# Mutating a nanobody against a putative polyhydroxyalkanoic acid system protein

The target is a putative polyhydroxyalkanoic acid system protein.

Target sequence: MSAIHIHRHHQLGLPQARNIARQWATKAERKFDLRCHYISGDAQDTVRFERSGIQGTLQVRADQFELSAQLGFLFSAFAPSIEAQIAAQIDSLLHAHSTQPA

Starting nanobody, numbered sequentially like the target: EVQLVESGGRLVRTGGSLRLSCAASGSTFSKLTFGWFRQAPGKEREVVALIDVDGGSTWHADFVKGRFTISRDNAKNTVYLQMNSLKPEDTAVYYCAALPLENLRLYWGQGTQVTVSS

Predicted complex (target, then binder):
Amino acid sequence: MSAIHIHRHHQLGLPQARNIARQWATKAERKFDLRCHYISGDAQDTVRFERSGIQGTLQVRADQFELSAQLGFLFSAFAPSIEAQIAAQIDSLLHAHSTQPA
Amino acid sequence: EVQLVESGGRLVRTGGSLRLSCAASGSTFSKLTFGWFRQAPGKEREVVALIDVDGGSTWHADFVKGRFTISRDNAKNTVYLQMNSLKPEDTAVYYCAALPLENLRLYWGQGTQVTVSS
Repeated sequence: MSAIHIHRHHQLGLPQARNIARQWATKAERKFDLRCHYISGDAQDTVRFERSGIQGTLQVRADQFELSAQLGFLFSAFAPSIEAQIAAQIDSLLHAHSTQPA
Repeated sequence: EVQLVESGGRLVRTGGSLRLSCAASGSTFSKLTFGWFRQAPGKEREVVALIDVDGGSTWHADFVKGRFTISRDNAKNTVYLQMNSLKPEDTAVYYCAALPLENLRLYWGQGTQVTVSS
């Protein structure tokens, strides 16, 4: 019952992708009232996030982010708007990284 | 902190028309996505129509397509649901809901009763 799915390619490499994902998780907790659990792996990380009516994961890889979320009935009515808001936050973090090279 | 007040619900005959209004206050109207929902007795609340922040994109449930139209008037801070060709199965409490562009805080009005008689 996945209500939204967001996929973004990047060329950050895993260390930088982890940095972006941790920033996303921190902002998502404040902006979206989510509770996030960061799970580190060898080749990818997973951010598990949840609140009443919303739950999902952000997969963190060296060359891509993949987010899937399930929405409760009332939030699912607004799925395109919610997807756009979450995607914009990911895109903003990717943009900020590209405008401040190391 | 968004406040929504629905109005316009009443008794109407099958085949009739009715326009619902949702007055919004407490936040910038142009940054809100809106929806109309309805809940009939003994049923779960269901989405009827949605309208984006600029009014350029709308969506209507299949069970109301061609009969109901959502619209917004930013000058009046009001969202409308024009309901035509009403049927007894349209009888429900109709709710306005708002979702701000920049967060996931879903706001609801108190509802307005629409009753469609045979």

All structures and outcomes here are computed predictions, with no experiment to confirm them.

1. T33L+P100L is predicted to bind far better than the starting nanobody. In CDR1, leucine keeps threonine's contact with target F78 and plausibly suits that aromatic ring better. In CDR3, position 100 loses its backbone hydrogen bond to target Q85, but the neighboring L99 and L101 gain contacts with target I82 and S81, respectively. Framework F37 moves from target L74 and F78 to F73. Neither mutation can be credited alone, and both enter the template, the best design so far.

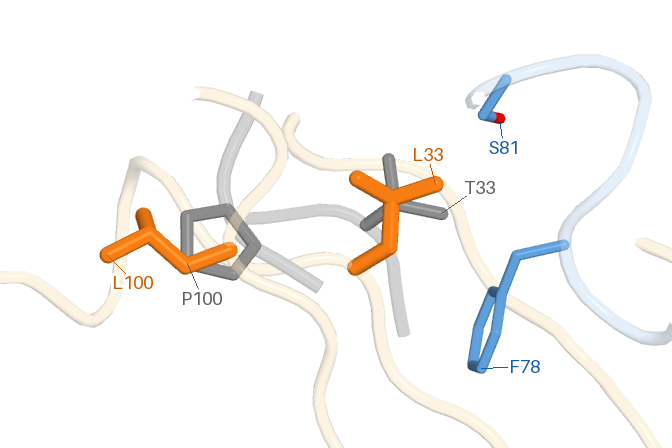
T33L+P100L beside target F78 and S81, with old side chains in gray, new ones in orange and target residues in blue. Dashes in these pictures mark polar contacts in a single prediction; some don't hold up in repeat predictions, and the text doesn't count them.

2. G35F+E102D is predicted to destabilize the complex severely. Glycine 35 in CDR1 only grazes target F78, whereas phenylalanine presses against both L74 and F78. Framework F37 and V47 lose target A77, which suggests that the added bulk shifts the surrounding interface. In CDR3, position 102 stays marginal with either acid. The template is unchanged.

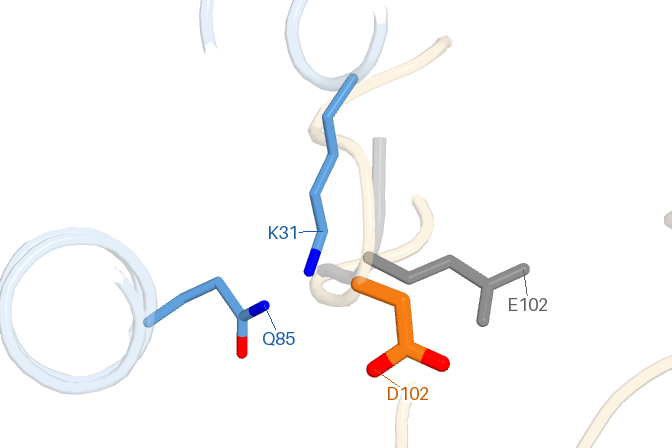
E102D with target K31 and Q85.

3. By the model, D52N+E102D is less likely to bind than the template. Position 52 in CDR2, previously without a steady partner, gains a hydrogen bond to target S81, while D102 remains peripheral. Framework F37 and V47, however, lose target F73 and A77, respectively. A new hydrogen bond need not repay lost nonpolar packing, and neither mutation is kept.

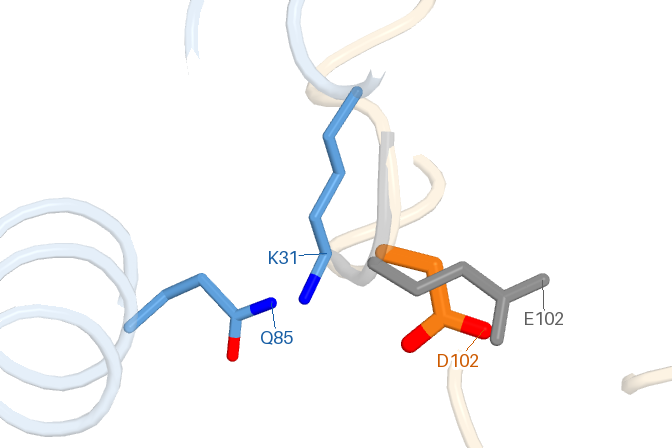
E102D near target K31 and Q85.

4. The mutant F34Y+L104M is predicted to bind worse. Either ring at CDR1 position 34 only brushes target F78. In CDR3, methionine preserves leucine's contacts with target F32 and I82 and the backbone hydrogen bond to R51, and it also reaches I54. Binder L101 loses its backbone hydrogen bond to target Q85, but the contacts do not show which mutation is responsible. Both are dropped.

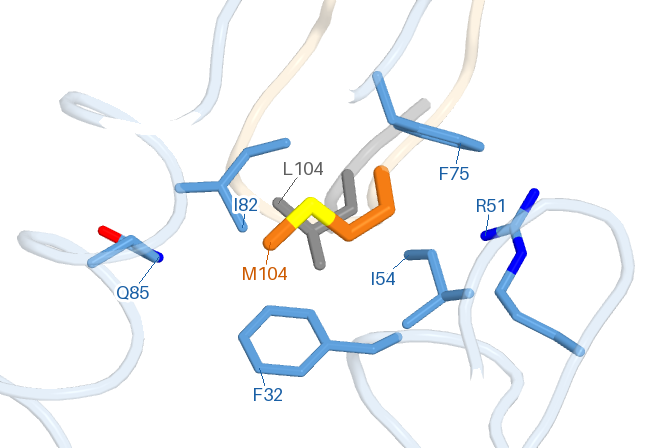
L104M among target F32, R51, I54, F75, I82 and Q85.

5. N103I leaves predicted binding about the same. This CDR3 asparagine skims target K31, F32 and R51, while isoleucine rests against K31, a residue whose long carbon chain offers nonpolar surface. Binder L101 gives up its backbone hydrogen bond to target Q85, so the gain and loss may cancel. The template retains N103.

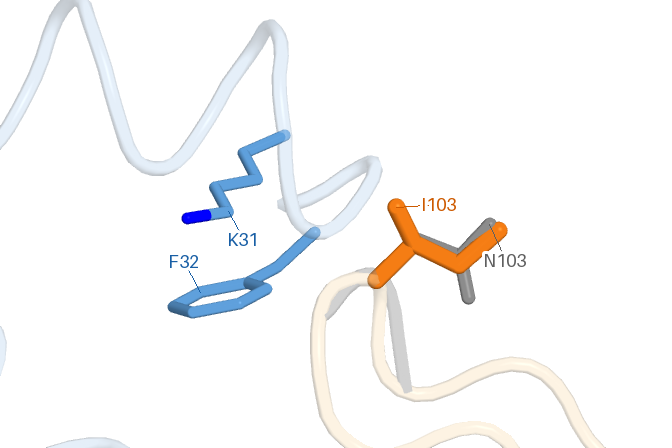
N103I beside target K31 and F32.

6. With E102R+L104H, the nanobody is far less likely to bind, by the model. In the template, E102 lies near target K31, and L104 sits against target F32 and I82. The mutant cannot be placed reliably, so its contacts are unknown. A positive charge near lysine and a polar ring at a hydrophobic site are both plausible liabilities. Neither is carried forward.

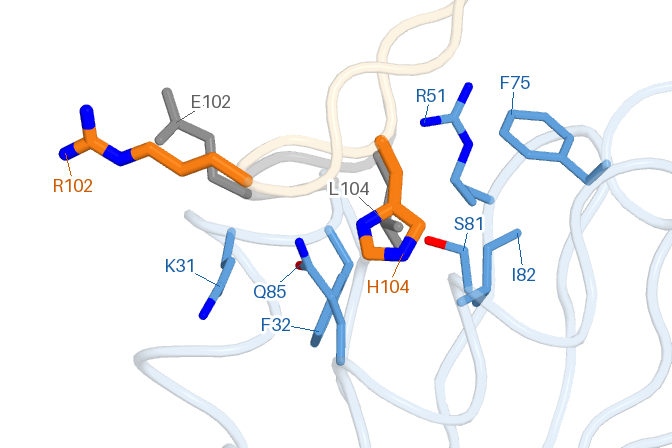
E102R+L104H with target K31, F32, R51, F75, S81, I82 and Q85.

7. G35A is predicted to bind about as well as the template. The added methyl group turns a glancing contact with target F78 into a firm one and leaves the other contacts intact. There appears to be room for a small side chain here, though filling it with alanine brings no clear benefit. Glycine stays.

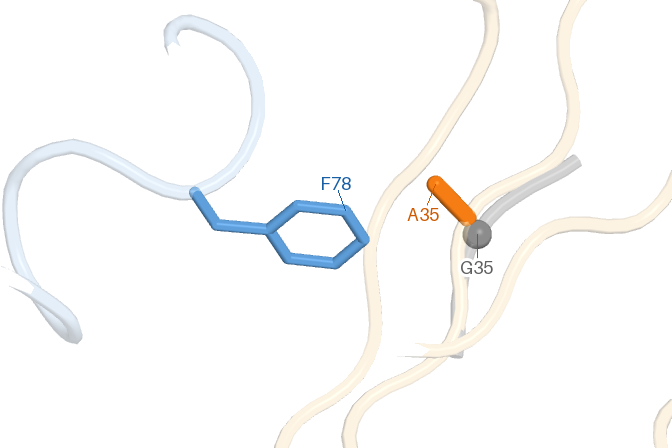
G35A next to target F78.

8. L101A+L106I is predicted to destabilize the complex. In CDR3, L101 lies across target helix residues S81, I82 and Q85 and forms a backbone hydrogen bond to Q85, whereas alanine hardly reaches the surface. Isoleucine at 106 holds target L74 and F75 but loses leucine's contact with F78. Both positions shed packing, which probably explains the result, and the template stands.

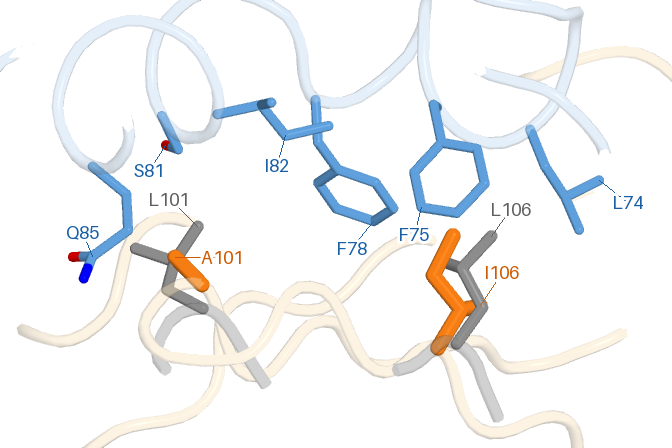
L101A+L106I along target L74, F75, F78, S81, I82 and Q85.

9. Worse binding is predicted for L33A+V53T. Alanine still meets target F78, though with less surface to offer than leucine, and CDR2 position 53 has no steady target contact before or after. Binder L101 slips off target I82 and Q85, and framework F37 loses target F73. L33 may therefore help seat the surrounding residues, although an indirect effect of V53T is possible. The pair is discarded.

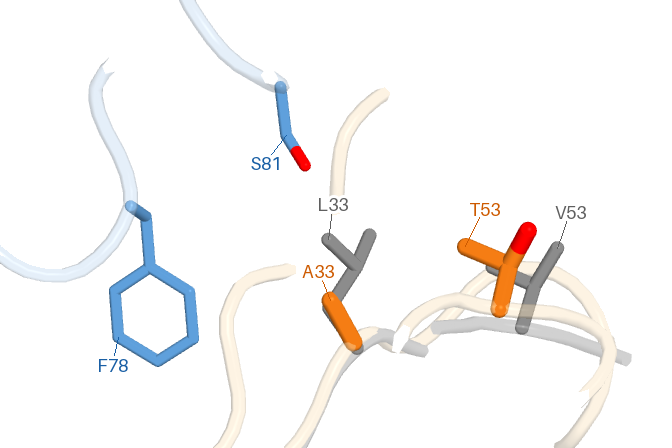
L33A+V53T with target F78 and S81.

10. N103Y is predicted to stabilize the complex. Tyrosine lies against target K31, which asparagine only skimmed, and binder E102 now forms a salt bridge with the same lysine. These gains apparently outweigh the loss of binder V47's contact with target A77 and binder L101's hydrogen bond to target Q85. Isoleucine also reached K31 without benefit, so the ring or the accompanying salt bridge may make the difference. This mutant becomes the template.

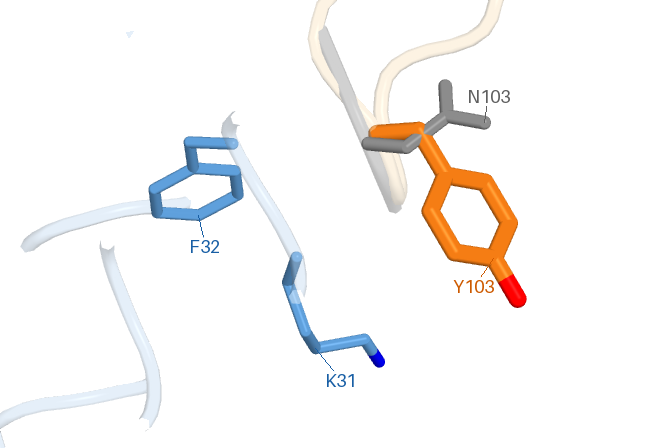
N103Y beside target K31 and F32.

11. E102H+Y103W is predicted to bind worse than the new template. Both new side chains touch target K31, but the salt bridge from binder position 102 is gone. Histidine is mostly uncharged at neutral pH and is probably a poorer partner for lysine, though the larger tryptophan could also contribute. E102 and Y103 remain.

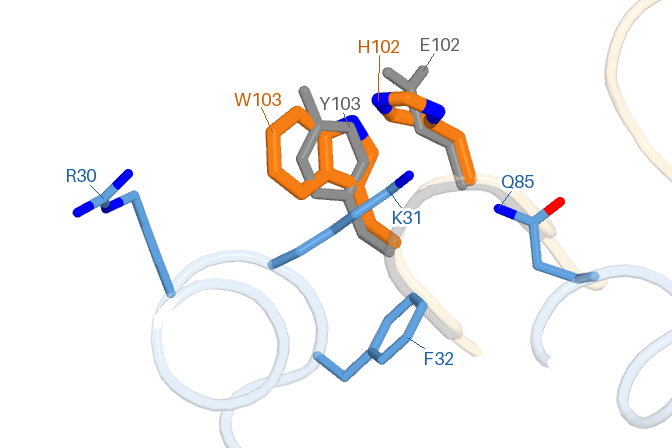
E102H+Y103W near target R30, K31, F32 and Q85.

12. The model makes L33F+L101R far less likely to bind. Phenylalanine keeps target F78 and extends to S81. Arginine holds target S81 and Q85 but loses leucine's contact with I82, and binder L99 loses that partner too. Uncovering this hydrophobic helix residue is a plausible cost, as is crowding at binder position 33. The template keeps both leucines.

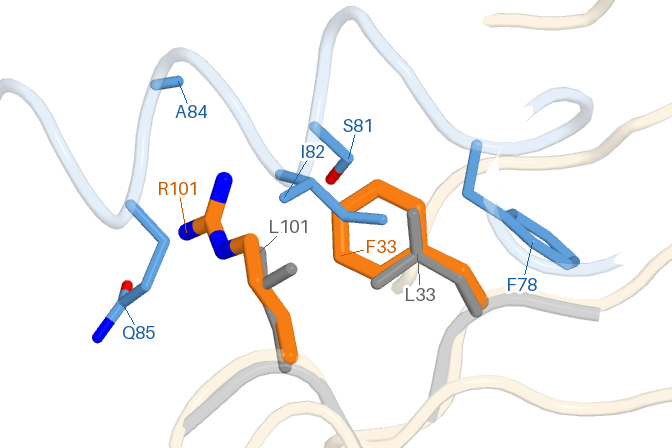
L33F+L101R with target F78, S81, I82, A84 and Q85.

13. Y103W+L104V is predicted to destabilize the complex greatly. Tryptophan meets target K31 as tyrosine did. Valine retains target F32, I82 and the backbone hydrogen bond to R51, and adds F75. In the framework, F37 loses target F73 while V47 regains target A77. These modest changes do not explain so large an effect. Neither mutation is kept.

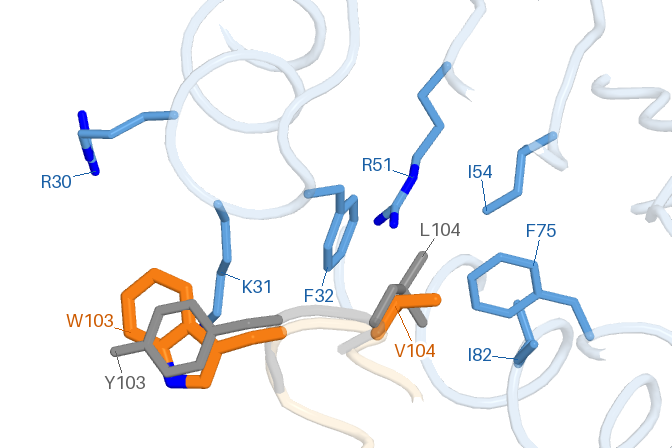
Y103W+L104V among target R30, K31, F32, R51, I54, F75 and I82.

14. For L104W+L106I, binding is predicted to be worse. Tryptophan keeps leucine's partners, adds target L34, I54, F75 and I86, and forms a hydrogen bond to target Q85. Isoleucine at 106 again loses target F78. That loss, or strain from fitting the large ring, may outweigh the extra contacts. The template stays as it is.

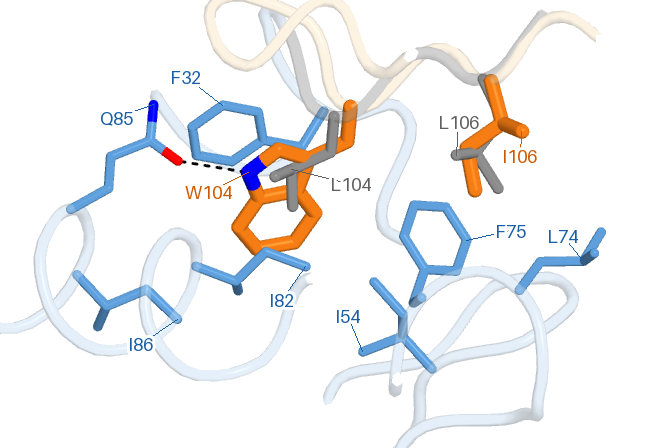
L104W+L106I with target F32, I54, L74, F75, I82, Q85 and I86.

15. G35D+L106I is predicted to bind better. Aspartate rests against target F78, which glycine only grazed, and isoleucine this time retains all of target L74, F75 and F78. Framework V47 gains target F73 and A77, while framework F37 releases A77. An acid is an unexpected partner for phenylalanine, so the benefit may come from shape and repacking, but neither mutation is tested alone. Both join the template.

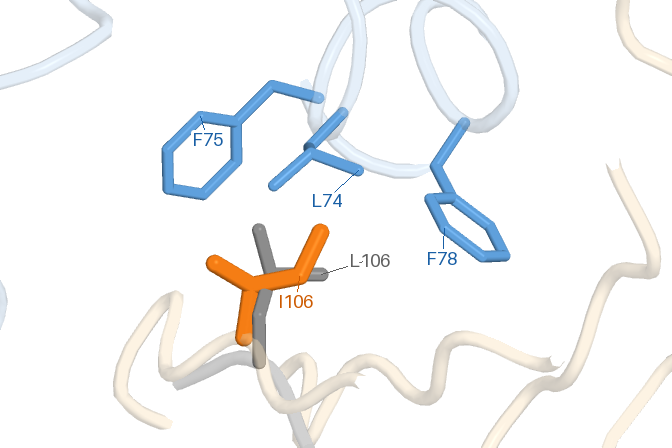
L106I beside target L74, F75 and F78.

16. L33W is far less likely to bind, by the model. Leucine sits against target F78, but with tryptophan no dependable arrangement of the complex emerges, leaving no new contacts to compare. This single mutation ties the effect to position 33, where the double ring is probably too large. L33 is retained.

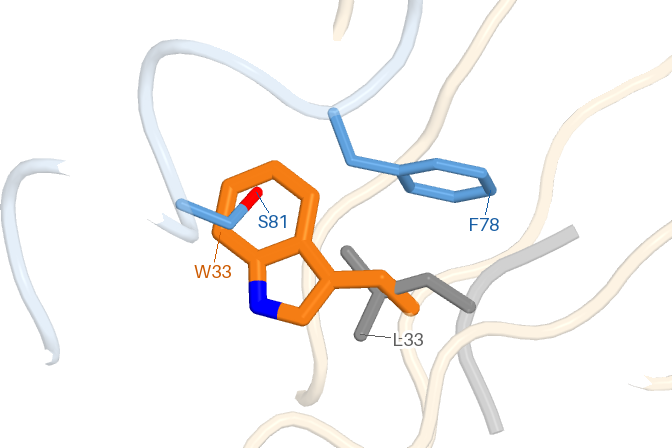
L33W near target F78 and S81.

17. L101Y+I106V is predicted to bind far worse. Of target S81, I82 and Q85, tyrosine keeps only Q85, and of target L74, F75 and F78, valine keeps only F75. Binder L99 also loses target F75. One side chain seems too bulky and the other too short to follow the helical surface, and both are rejected.

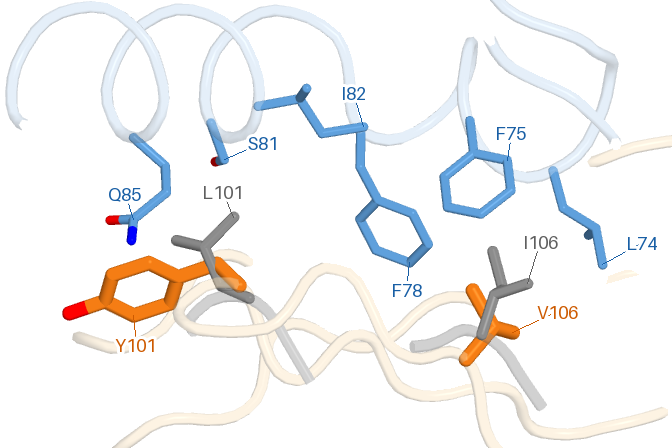
L101Y+I106V along target L74, F75, F78, S81, I82 and Q85.

The best design overall is mutant 15, which carries T33L+G35D+P100L+N103Y+L106I. It is predicted to bind far better than the start, and its interface is modelled with confidence.

Final sequence: EVQLVESGGRLVRTGGSLRLSCAASGSTFSKLLFDWFRQAPGKEREVVALIDVDGGSTWHADFVKGRFTISRDNAKNTVYLQMNSLKPEDTAVYYCAALLLEYLRIYWGQGTQVTVSS

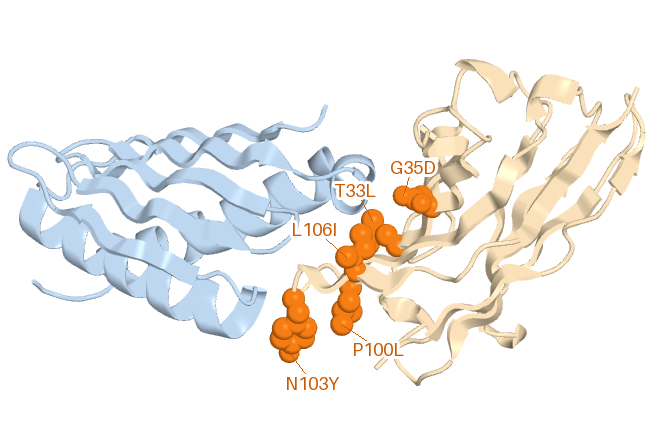
The whole final complex, with the target in pale blue, the nanobody in pale orange and side chains that differ from the start as orange spheres.

Against this target, the predictions favor close nonpolar coverage of the helical surface from F73 to I82. Target F78 is the center, surrounded by binder L33, D35, L50, L99 and I106. Framework F37, R45, V47 and W108 together cover target F73, L74 and A77. In CDR3, L101 spans target S81, I82 and Q85, while L104 links target F32 and I82 and makes a backbone hydrogen bond to target R51.

The favored binder side chains are mostly medium-sized and aliphatic: leucine at 33, 101 and 104, and isoleucine or leucine at 106 where it reaches target F78. Near target K31, the predictions prefer tyrosine at 103 and glutamate at 102, although the salt bridge is not among the final design's main contacts. Binder position 35 accepts small residues, including aspartate when paired with I106.

The predictions argue most directly against tryptophan at binder position 33. From paired mutations, where blame is less certain, they also discourage phenylalanine at 33 or 35, alanine at 33, tryptophan at 103, valine at 106, and the replacements tried for L101, E102 and L104. Preserving the fit around target F78 and I82 appears to matter more than adding contacts.